# Nanobody recognition of a Granulicella mallensis protein

The target is a condensation domain-containing protein from Granulicella mallensis, possibly a single domain of it.

Target sequence: MQQSAEKSIWIGMAAVKPRPGSETLSGSVSGAFVNVLTWASDSFEFREKAKELMDYLALDLIGVEDEEPLSERQKTGDMEPDITQIALEMKDNLRSIRYTTFHTWTETNA

Starting nanobody: EVQLLESGGGLVQPGGSLRLSCAASGRTSRIIAMGWFRQAPGKGREFVATIGWNSDSTYYGDSVKGRFTISRDNSKNTAYLQMNSLRAEDTAVYYCAAAGLNGYFSLDEEGFKYWGQGTQVTVSS

Predicted starting complex, target first:
Amino acid sequence: MQQSAEKSIWIGMAAVKPRPGSETLSGSVSGAFVNVLTWASDSFEFREKAKELMDYLALDLIGVEDEEPLSERQKTGDMEPDITQIALEMKDNLRSIRYTTFHTWTETNA
Amino acid sequence: EVQLLESGGGLVQPGGSLRLSCAASGRTSRIIAMGWFRQAPGKGREFVATIGWNSDSTYYGDSVKGRFTISRDNSKNTAYLQMNSLRAEDTAVYYCAAAGLNGYFSLDEEGFKYWGQGTQVTVSS
């Protein structure tokens, strides 16, 4: 019998902000939210992979919210079509980390 | 558009060294990471190395780890691949690649959006 933590696709929302000098997001952006999807066995591994992704993108990870197995998210019946397509693509690549469109904000309200 | 131009390929004896360069031009602010792939005759394209363009993150393929070093100089919009202890099996066309903000982090060609034309590295046996 296999004695290892079973991995599944997890989804969670990362809150990020640009690092000084980074051009990953436009220069007026002060922060963003983005969905992250990755193979993981628990929320700790999910958060570690989210951090790895954000380091690669030169973004500061501020927090992760609502991370859970994608199968649990699917039970609510409100998954976006692009999430479904991304998950299908991930079945063939256990090492990939995917992320969606950044939802950004600025502090231009001053 | 981002354009990538490789240089530094050539013929080298086993155990020797080469340094590849990849100069980026055009909309280089779109670059998130730079990397190298290679394709030997009759084989698929293999991941070699990648480096985050605004971070210190580096990743290497298993076959080159410990022998190859990727680096970057953002002031020149250039990534480098130092290849040491070269072997006959390193003979390939080496392609520079760059990742954009495309929703995908992976150590395969799908993680990279922009590609150079390739430079030949031949390790004579």
């Amino acid at each position: 019998m296999q004695q290892s933590a079973e991995k599944s696709i997890w989804i969670g929302m990362a809150a990020v902000k640009p690092r000084p000098g980074s051009e990953t997001l436009s220069g007026s952006v002060s922060g963003a939210f983005v969905n992250v999807l990755t193979w993981a066995s628990d929320s700790f591994e999910f958060r570690e992979k989210a951090k790895e992704l954000m380091d690669y993108l030169a973004l500061d990870l501020i927090g992760v919210e609502d991370e859970e197995p994608l199968s649990e998210r699917q039970k609510t019946g409100d998954m976006e079509p692009d999430i479904t397509q991304i998950a299908l693509e991930m079945k063939d690549n256990l090492r990939s980390i995917r992320y969606t469109t950044f939802h950004t904000w600025t502090e231009t309200n001053a | 558009e981002v354009q990538l131009l490789e240089s530094g390929g050539g013929l080298v004896q086993p155990g020797g060294s080469l340094r590849l360069s990849c100069a980026a031009s055009g909309r280089t602010s779109r670059i998130i990471a730079m990397g190298w792939f290679r394709q030997a005759p009759g084989k698929g394209r293999e991941f070699v190395a990648t480096i985050g363009w605004n971070s210190d993150s580096t990743y290497y393929g298993d076959s080159v780890k410990g022998r190859f070093t990727i680096s970057r100089d953002n002031s020149k919009n250039t990534a480098y691949l130092q290849m040491n202890s070269l072997r006959a099996e390193d003979t390939a066309v080496y392609y520079c690649a760059a990742a954009g903000l495309n929703g995908y982090f992976s150590l395969d060609e799908e993680g990279f959006k922009y590609w150079g034309q390739g430079t030949q590295v031949t390790v004579s046996s």

Numbering is sequential along each chain, with no antibody scheme applied. The target's site combines a helix bearing Glu52, Leu53, Asp55, Tyr56 and Leu57, a loop from Asn93 to Tyr99, and nearby Thr24. The binder's CDR1 and CDR2 face the helix, while CDR3 follows the loop and reaches the helix too. All structures and outcomes here are computed predictions, with no measurements behind them.

## CDR3 and the target loop

Binding by the I32N/L101T/G103D mutant is predicted to trail that of the running best, initially the starting nanobody. Originally, Ile32 (CDR1) and Leu101 (CDR3) rest against the target's Thr24, while the backbone of Gly103 (CDR3) hydrogen-bonds to its Arg98 and Tyr99. The mutant has no reliable placement. Lost hydrophobic surface or crowding of the backbone pairing could be responsible.

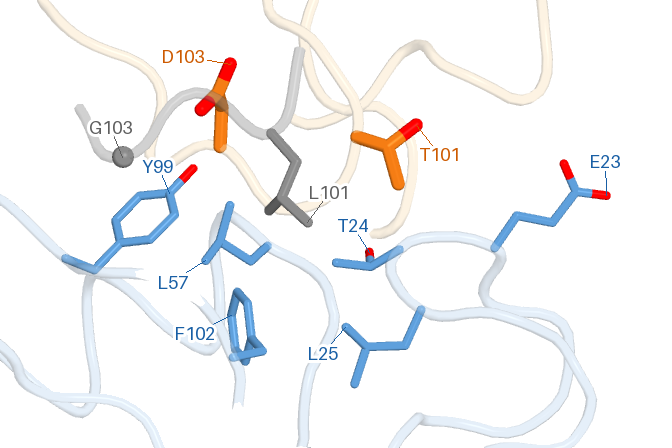
G103D and L101T overlaid on the earlier pose near target Thr24 and Tyr99, with old side chains gray, new ones orange and target residues blue. Dashes in these pictures mark polar contacts in a single prediction; the text goes by what most predictions agree on, which may be fewer bonds.

With T50W and F105Q, the binder is expected to engage the target less readily. Thr50 (CDR2) only grazes the target's Tyr56, but Phe105 (CDR3) nestles against its Leu53, Tyr56 and Ile97. Polar glutamine probably suits that hydrophobic patch poorly, though the bulky tryptophan may also explain the uncertain pose.

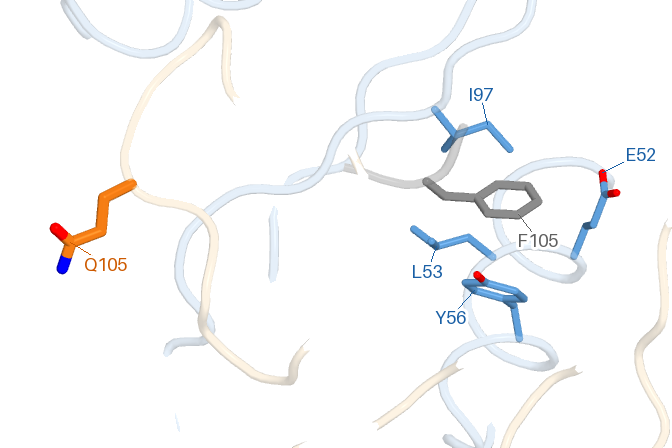
F105Q overlaid on the earlier pose beside target Leu53, Tyr56 and Ile97.

Given L101H, G103W and Y104L, all in CDR3, the model expects diminished binding and finds no convincing pose. Tyr104 had lain against the target's Arg98. Tryptophan may not fit where Gly103 approaches the target backbone, but no replacement is isolated.

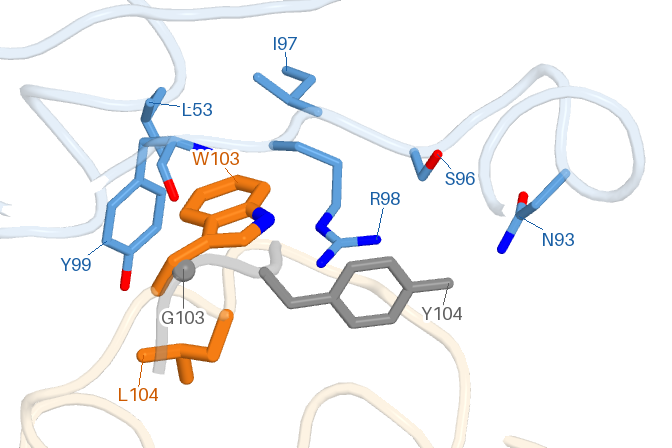
G103W and Y104L overlaid on the earlier pose near target Arg98 and Tyr99.

S29Y/L101W/N102M versus the running best: weaker predicted binding. Ser29 (CDR1) merely brushes the target's Glu23, whereas Leu101 and Asn102 (CDR3) both engage its Tyr99. Larger side chains may crowd this area, although the pose is too doubtful to tell.

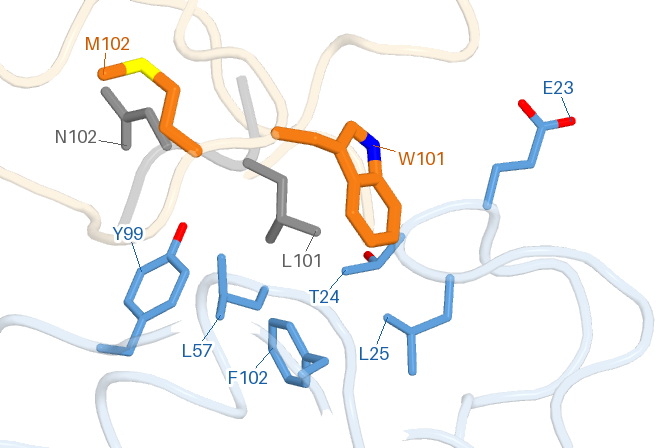
L101W and N102M overlaid on the earlier pose near target Thr24 and Tyr99.

Should the binder carry N102Y alone, its predicted affinity falls. Asn102 hydrogen-bonds to the target's Tyr99 through its backbone, which tyrosine could also do, yet the mutant cannot be placed reliably. The contacts leave this unexplained; asparagine may help shape CDR3.

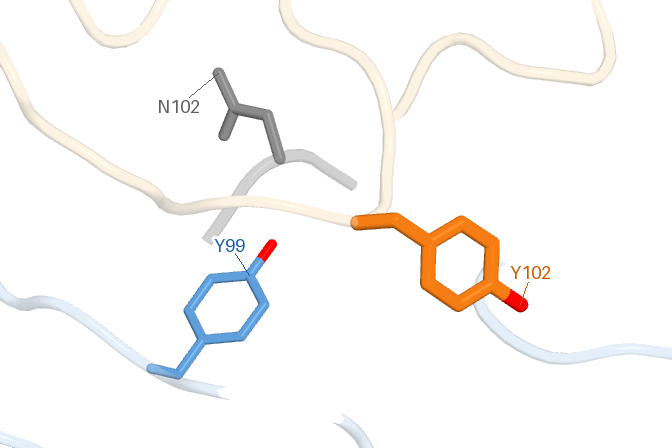
N102Y beside target Tyr99.

The L101R/Y104F mutant is predicted to bind less well than the running best, with no dependable pose. Phenylalanine preserves the ring that meets the target's Arg98, so suspicion falls more on the charge introduced where leucine met its Thr24 and Tyr99.

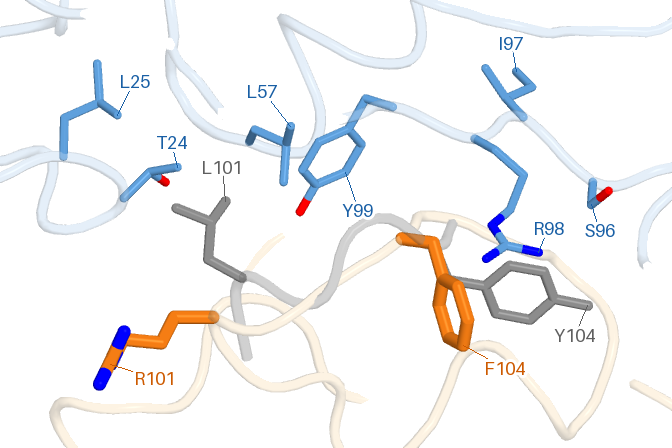
Y104F and L101R among target Thr24, Arg98 and Tyr99.

Bearing S106A and F112L in CDR3, the binder is expected to bind less readily, and its position becomes uncertain. Alanine lacks the hydroxyl with which Ser106 bonds to the target's Asn93. Phe112 scarcely reaches the target's Tyr56 but might support CDR3 itself.

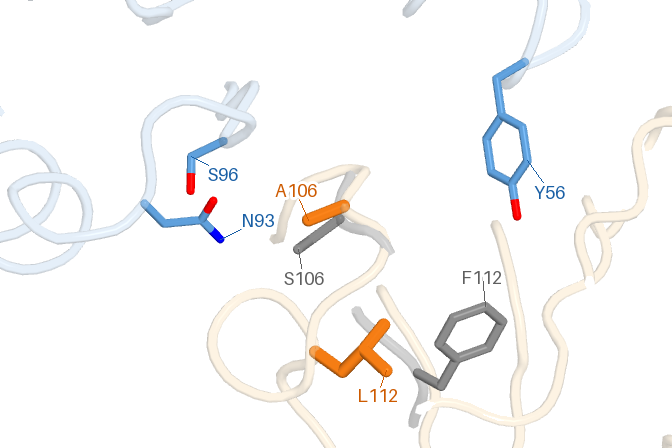
S106A and F112L with target Tyr56, Asn93 and Ser96.

## The helix edge and the Asn93–Arg98 stretch

Given I32V in CDR1, the model expects improved binding. Valine, shorter by one carbon, keeps contact with the target's Leu57 and gives up its Thr24. Elsewhere, binder Thr50 gains a hydrogen bond to target Tyr56, and binder Ser106 meets target Ser96, suggesting that the nanobody seats more snugly. This mutant becomes the running best.

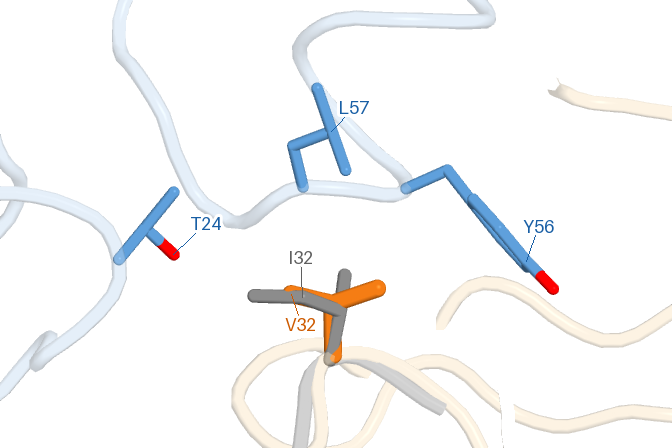
I32V near target Thr24, Tyr56 and Leu57.

S106T versus the running best: roughly equivalent predicted binding. Threonine retains a hydroxyl and, like serine, bonds to the target's Asn93 and touches its Ser96. The extra methyl brings no evident benefit, and the replacement is set aside.

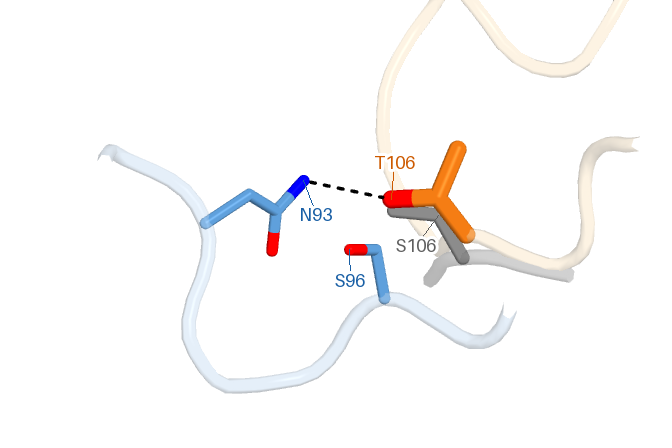
S106T beside target Asn93 and Ser96.

Should the binder carry G100E, Y104N and S106T together in CDR3, its predicted affinity rises. Asn104 still lies against the target's Arg98, and its amide adds a hydrogen bond to target Ser96, a plausible source of the gain. Glu100, like glycine, only skims target Tyr99, while Thr106 keeps its contact with target Ser96 but loses the Asn93 bond in this model. Credit cannot be apportioned, and all three are carried forward.

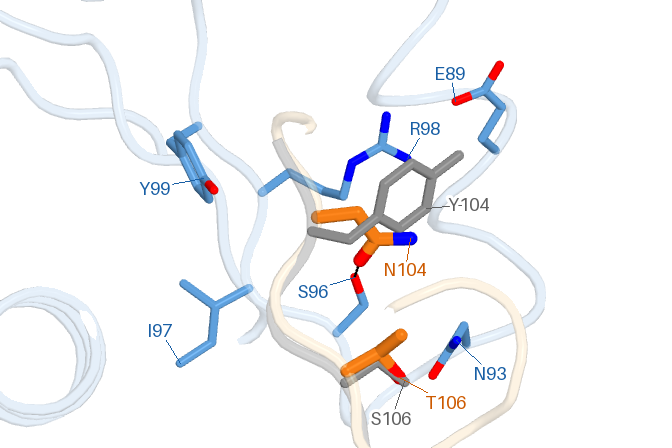
Y104N and S106T near target Asn93, Ser96 and Arg98.

## Around the target's Tyr56

Predicted binding by the F105W mutant resembles that of the running best. Like phenylalanine, tryptophan contacts the target's Glu52, Leu53, Tyr56 and Ile97 and pairs backbones with Ile97. Binder Ser57 (CDR2) gains a bond to the target's Tyr56 backbone, without net benefit. Either ring apparently suits the patch, and Phe105 stays.

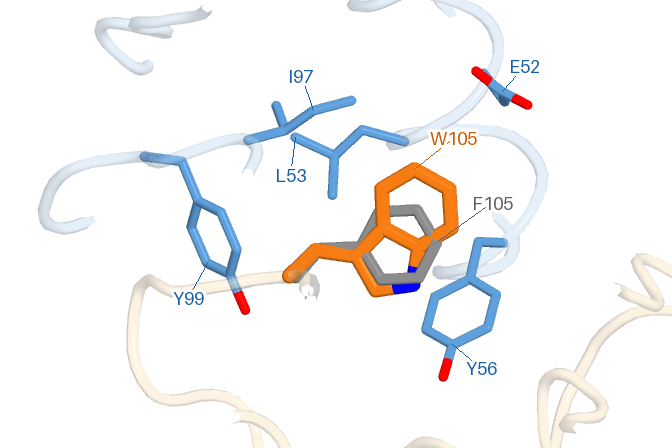
F105W among target Glu52, Leu53, Tyr56 and Ile97.

With T50V, S55G and F105N, the binder is expected to bind far less readily, and no credible pose emerges. The CDR2 replacements remove hydroxyls from Thr50, which bonded to the target's Tyr56, and Ser55, which bonded to its Asp55 and Tyr56 backbone. Asparagine also removes the ring from the hydrophobic patch. These losses probably compound.

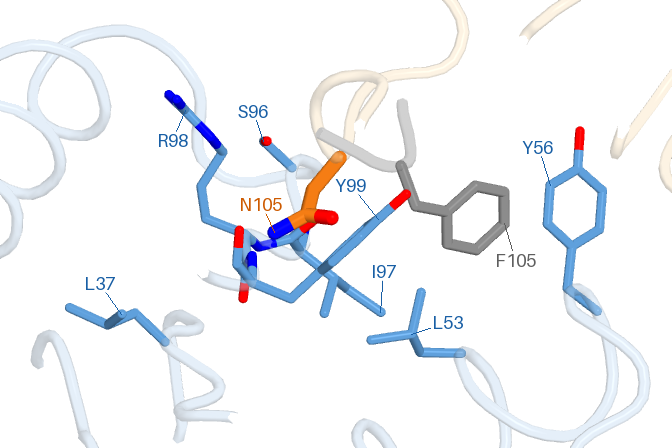
F105N overlaid on the earlier pose near target Leu53, Tyr56 and Ile97.

Given A33G in CDR1 and G52A in CDR2, the model expects better binding. A methyl group effectively changes loops: Gly33 withdraws from the target's Tyr56, while Ala52 and Val32 now press against it. Binder Thr50 and Ser55 lose their hydrogen bonds to that tyrosine, and Ser57 its contact, so better nonpolar fit seems to outweigh them. The pair joins the running best.

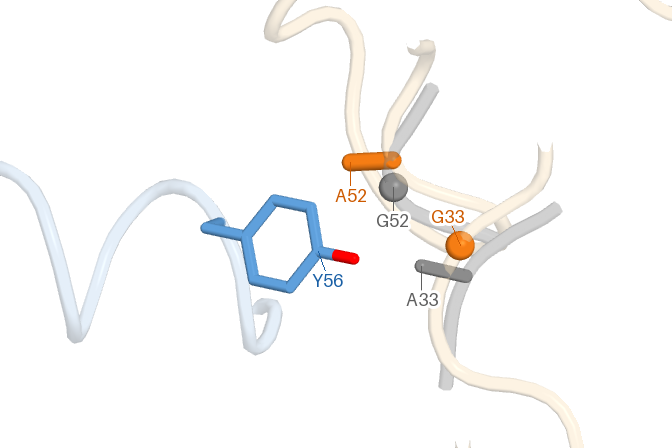
A33G and G52A around target Tyr56.

G33Y versus the running best: much weaker predicted binding, with no trustworthy pose. Glycine hardly touches the target's Tyr56, and alanine fitted here earlier, but a whole aromatic ring probably takes up space that the target's tyrosine needs.

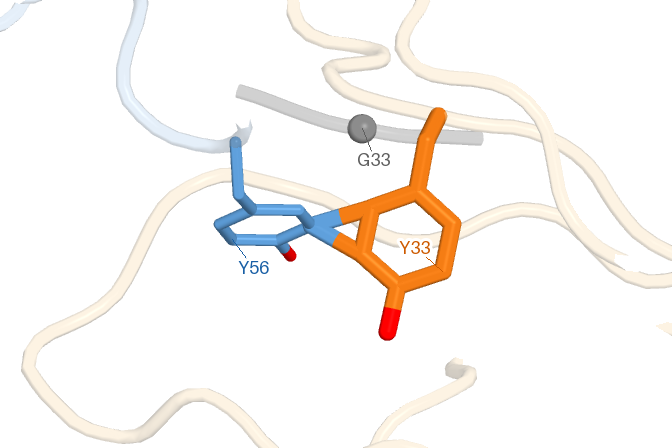
G33Y beside target Tyr56.

## The Leu57 and Thr24 flank

Should the binder carry V32F, A52L and L101Y, its predicted affinity falls sharply. Val32 and Ala52 had fitted against the target's Tyr56, and Leu101 against its Thr24, Leu57, Tyr99 and Phe102. Each replacement adds bulk, so overfilling is a likely reason that no clear pose is found.

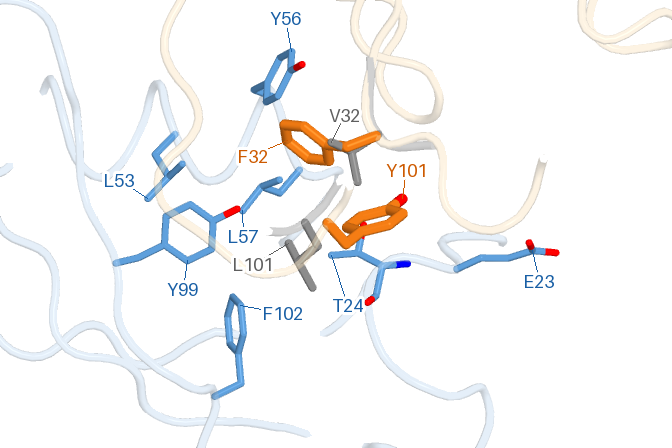
L101Y and V32F overlaid on the earlier pose near target Tyr56, Leu57 and Tyr99.

Binding by the N54F/L101M/T106N mutant is predicted to lag far behind that of the running best. Asn54 (CDR2) lightly touched the target's Thr24 and Ala58; phenylalanine meets its Glu23 instead. Met101 loses leucine's contact with target Leu57, while Asn106 reaches target Asn93 and Ser96 as threonine now does. Binder Tyr59 also leaves target Glu52, and binder Asp108 loses its bond to target Asn93, suggesting a broadly poorer fit.

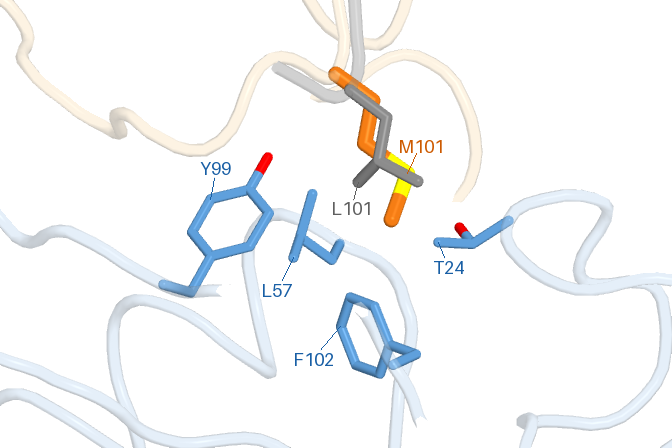
L101M among target Thr24, Leu57, Tyr99 and Phe102.

## What the target favors

The best design carries I32V, A33G, G52A, G100E, Y104N and S106T. It is predicted to bind far better than the start, with a confidently modelled interface.

Final nanobody: EVQLLESGGGLVQPGGSLRLSCAASGRTSRIVGMGWFRQAPGKGREFVATIAWNSDSTYYGDSVKGRFTISRDNSKNTAYLQMNSLRAEDTAVYYCAAAELNGNFTLDEEGFKYWGQGTQVTVSS

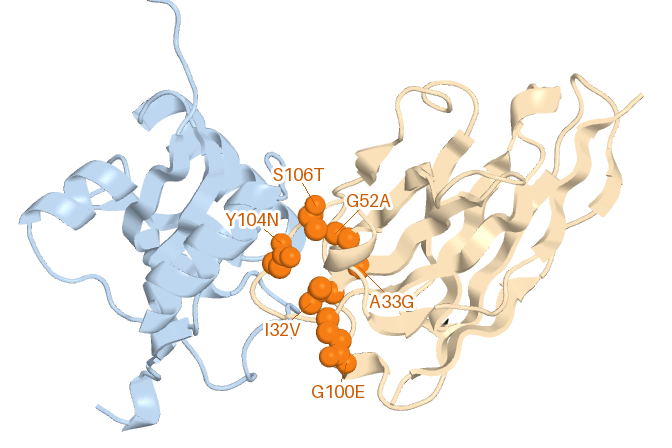
The whole final complex, target pale blue and binder pale orange, with side chains that differ from the start as orange spheres.

The predictions favor a CDR3 that pairs backbones with the target loop, through Gly103 to Tyr99 and Phe105 to Ile97. Binder position 105 suits an aromatic ring, phenylalanine or tryptophan, against target Leu53 and Tyr56. Asn102 is worth keeping, as are Leu101 and Gly103, although those two were only changed alongside other residues. Polar side chains suit the rest of the loop: binder Asn104 bonds to target Ser96, and binder Thr106, Asp108 and Glu110 to target Asn93, with serine also serving at 106.

At the helix, the predictions favor compact binder residues, Val32, Gly33 and Ala52, around target Tyr56, flanked by binder Ser55 at the target's Asp55 backbone and binder Tyr59 at its Glu52. They argue against tyrosine at binder position 33 or 102 and, less directly, against bulk at 32, 52 or 103 and polar amides at 105.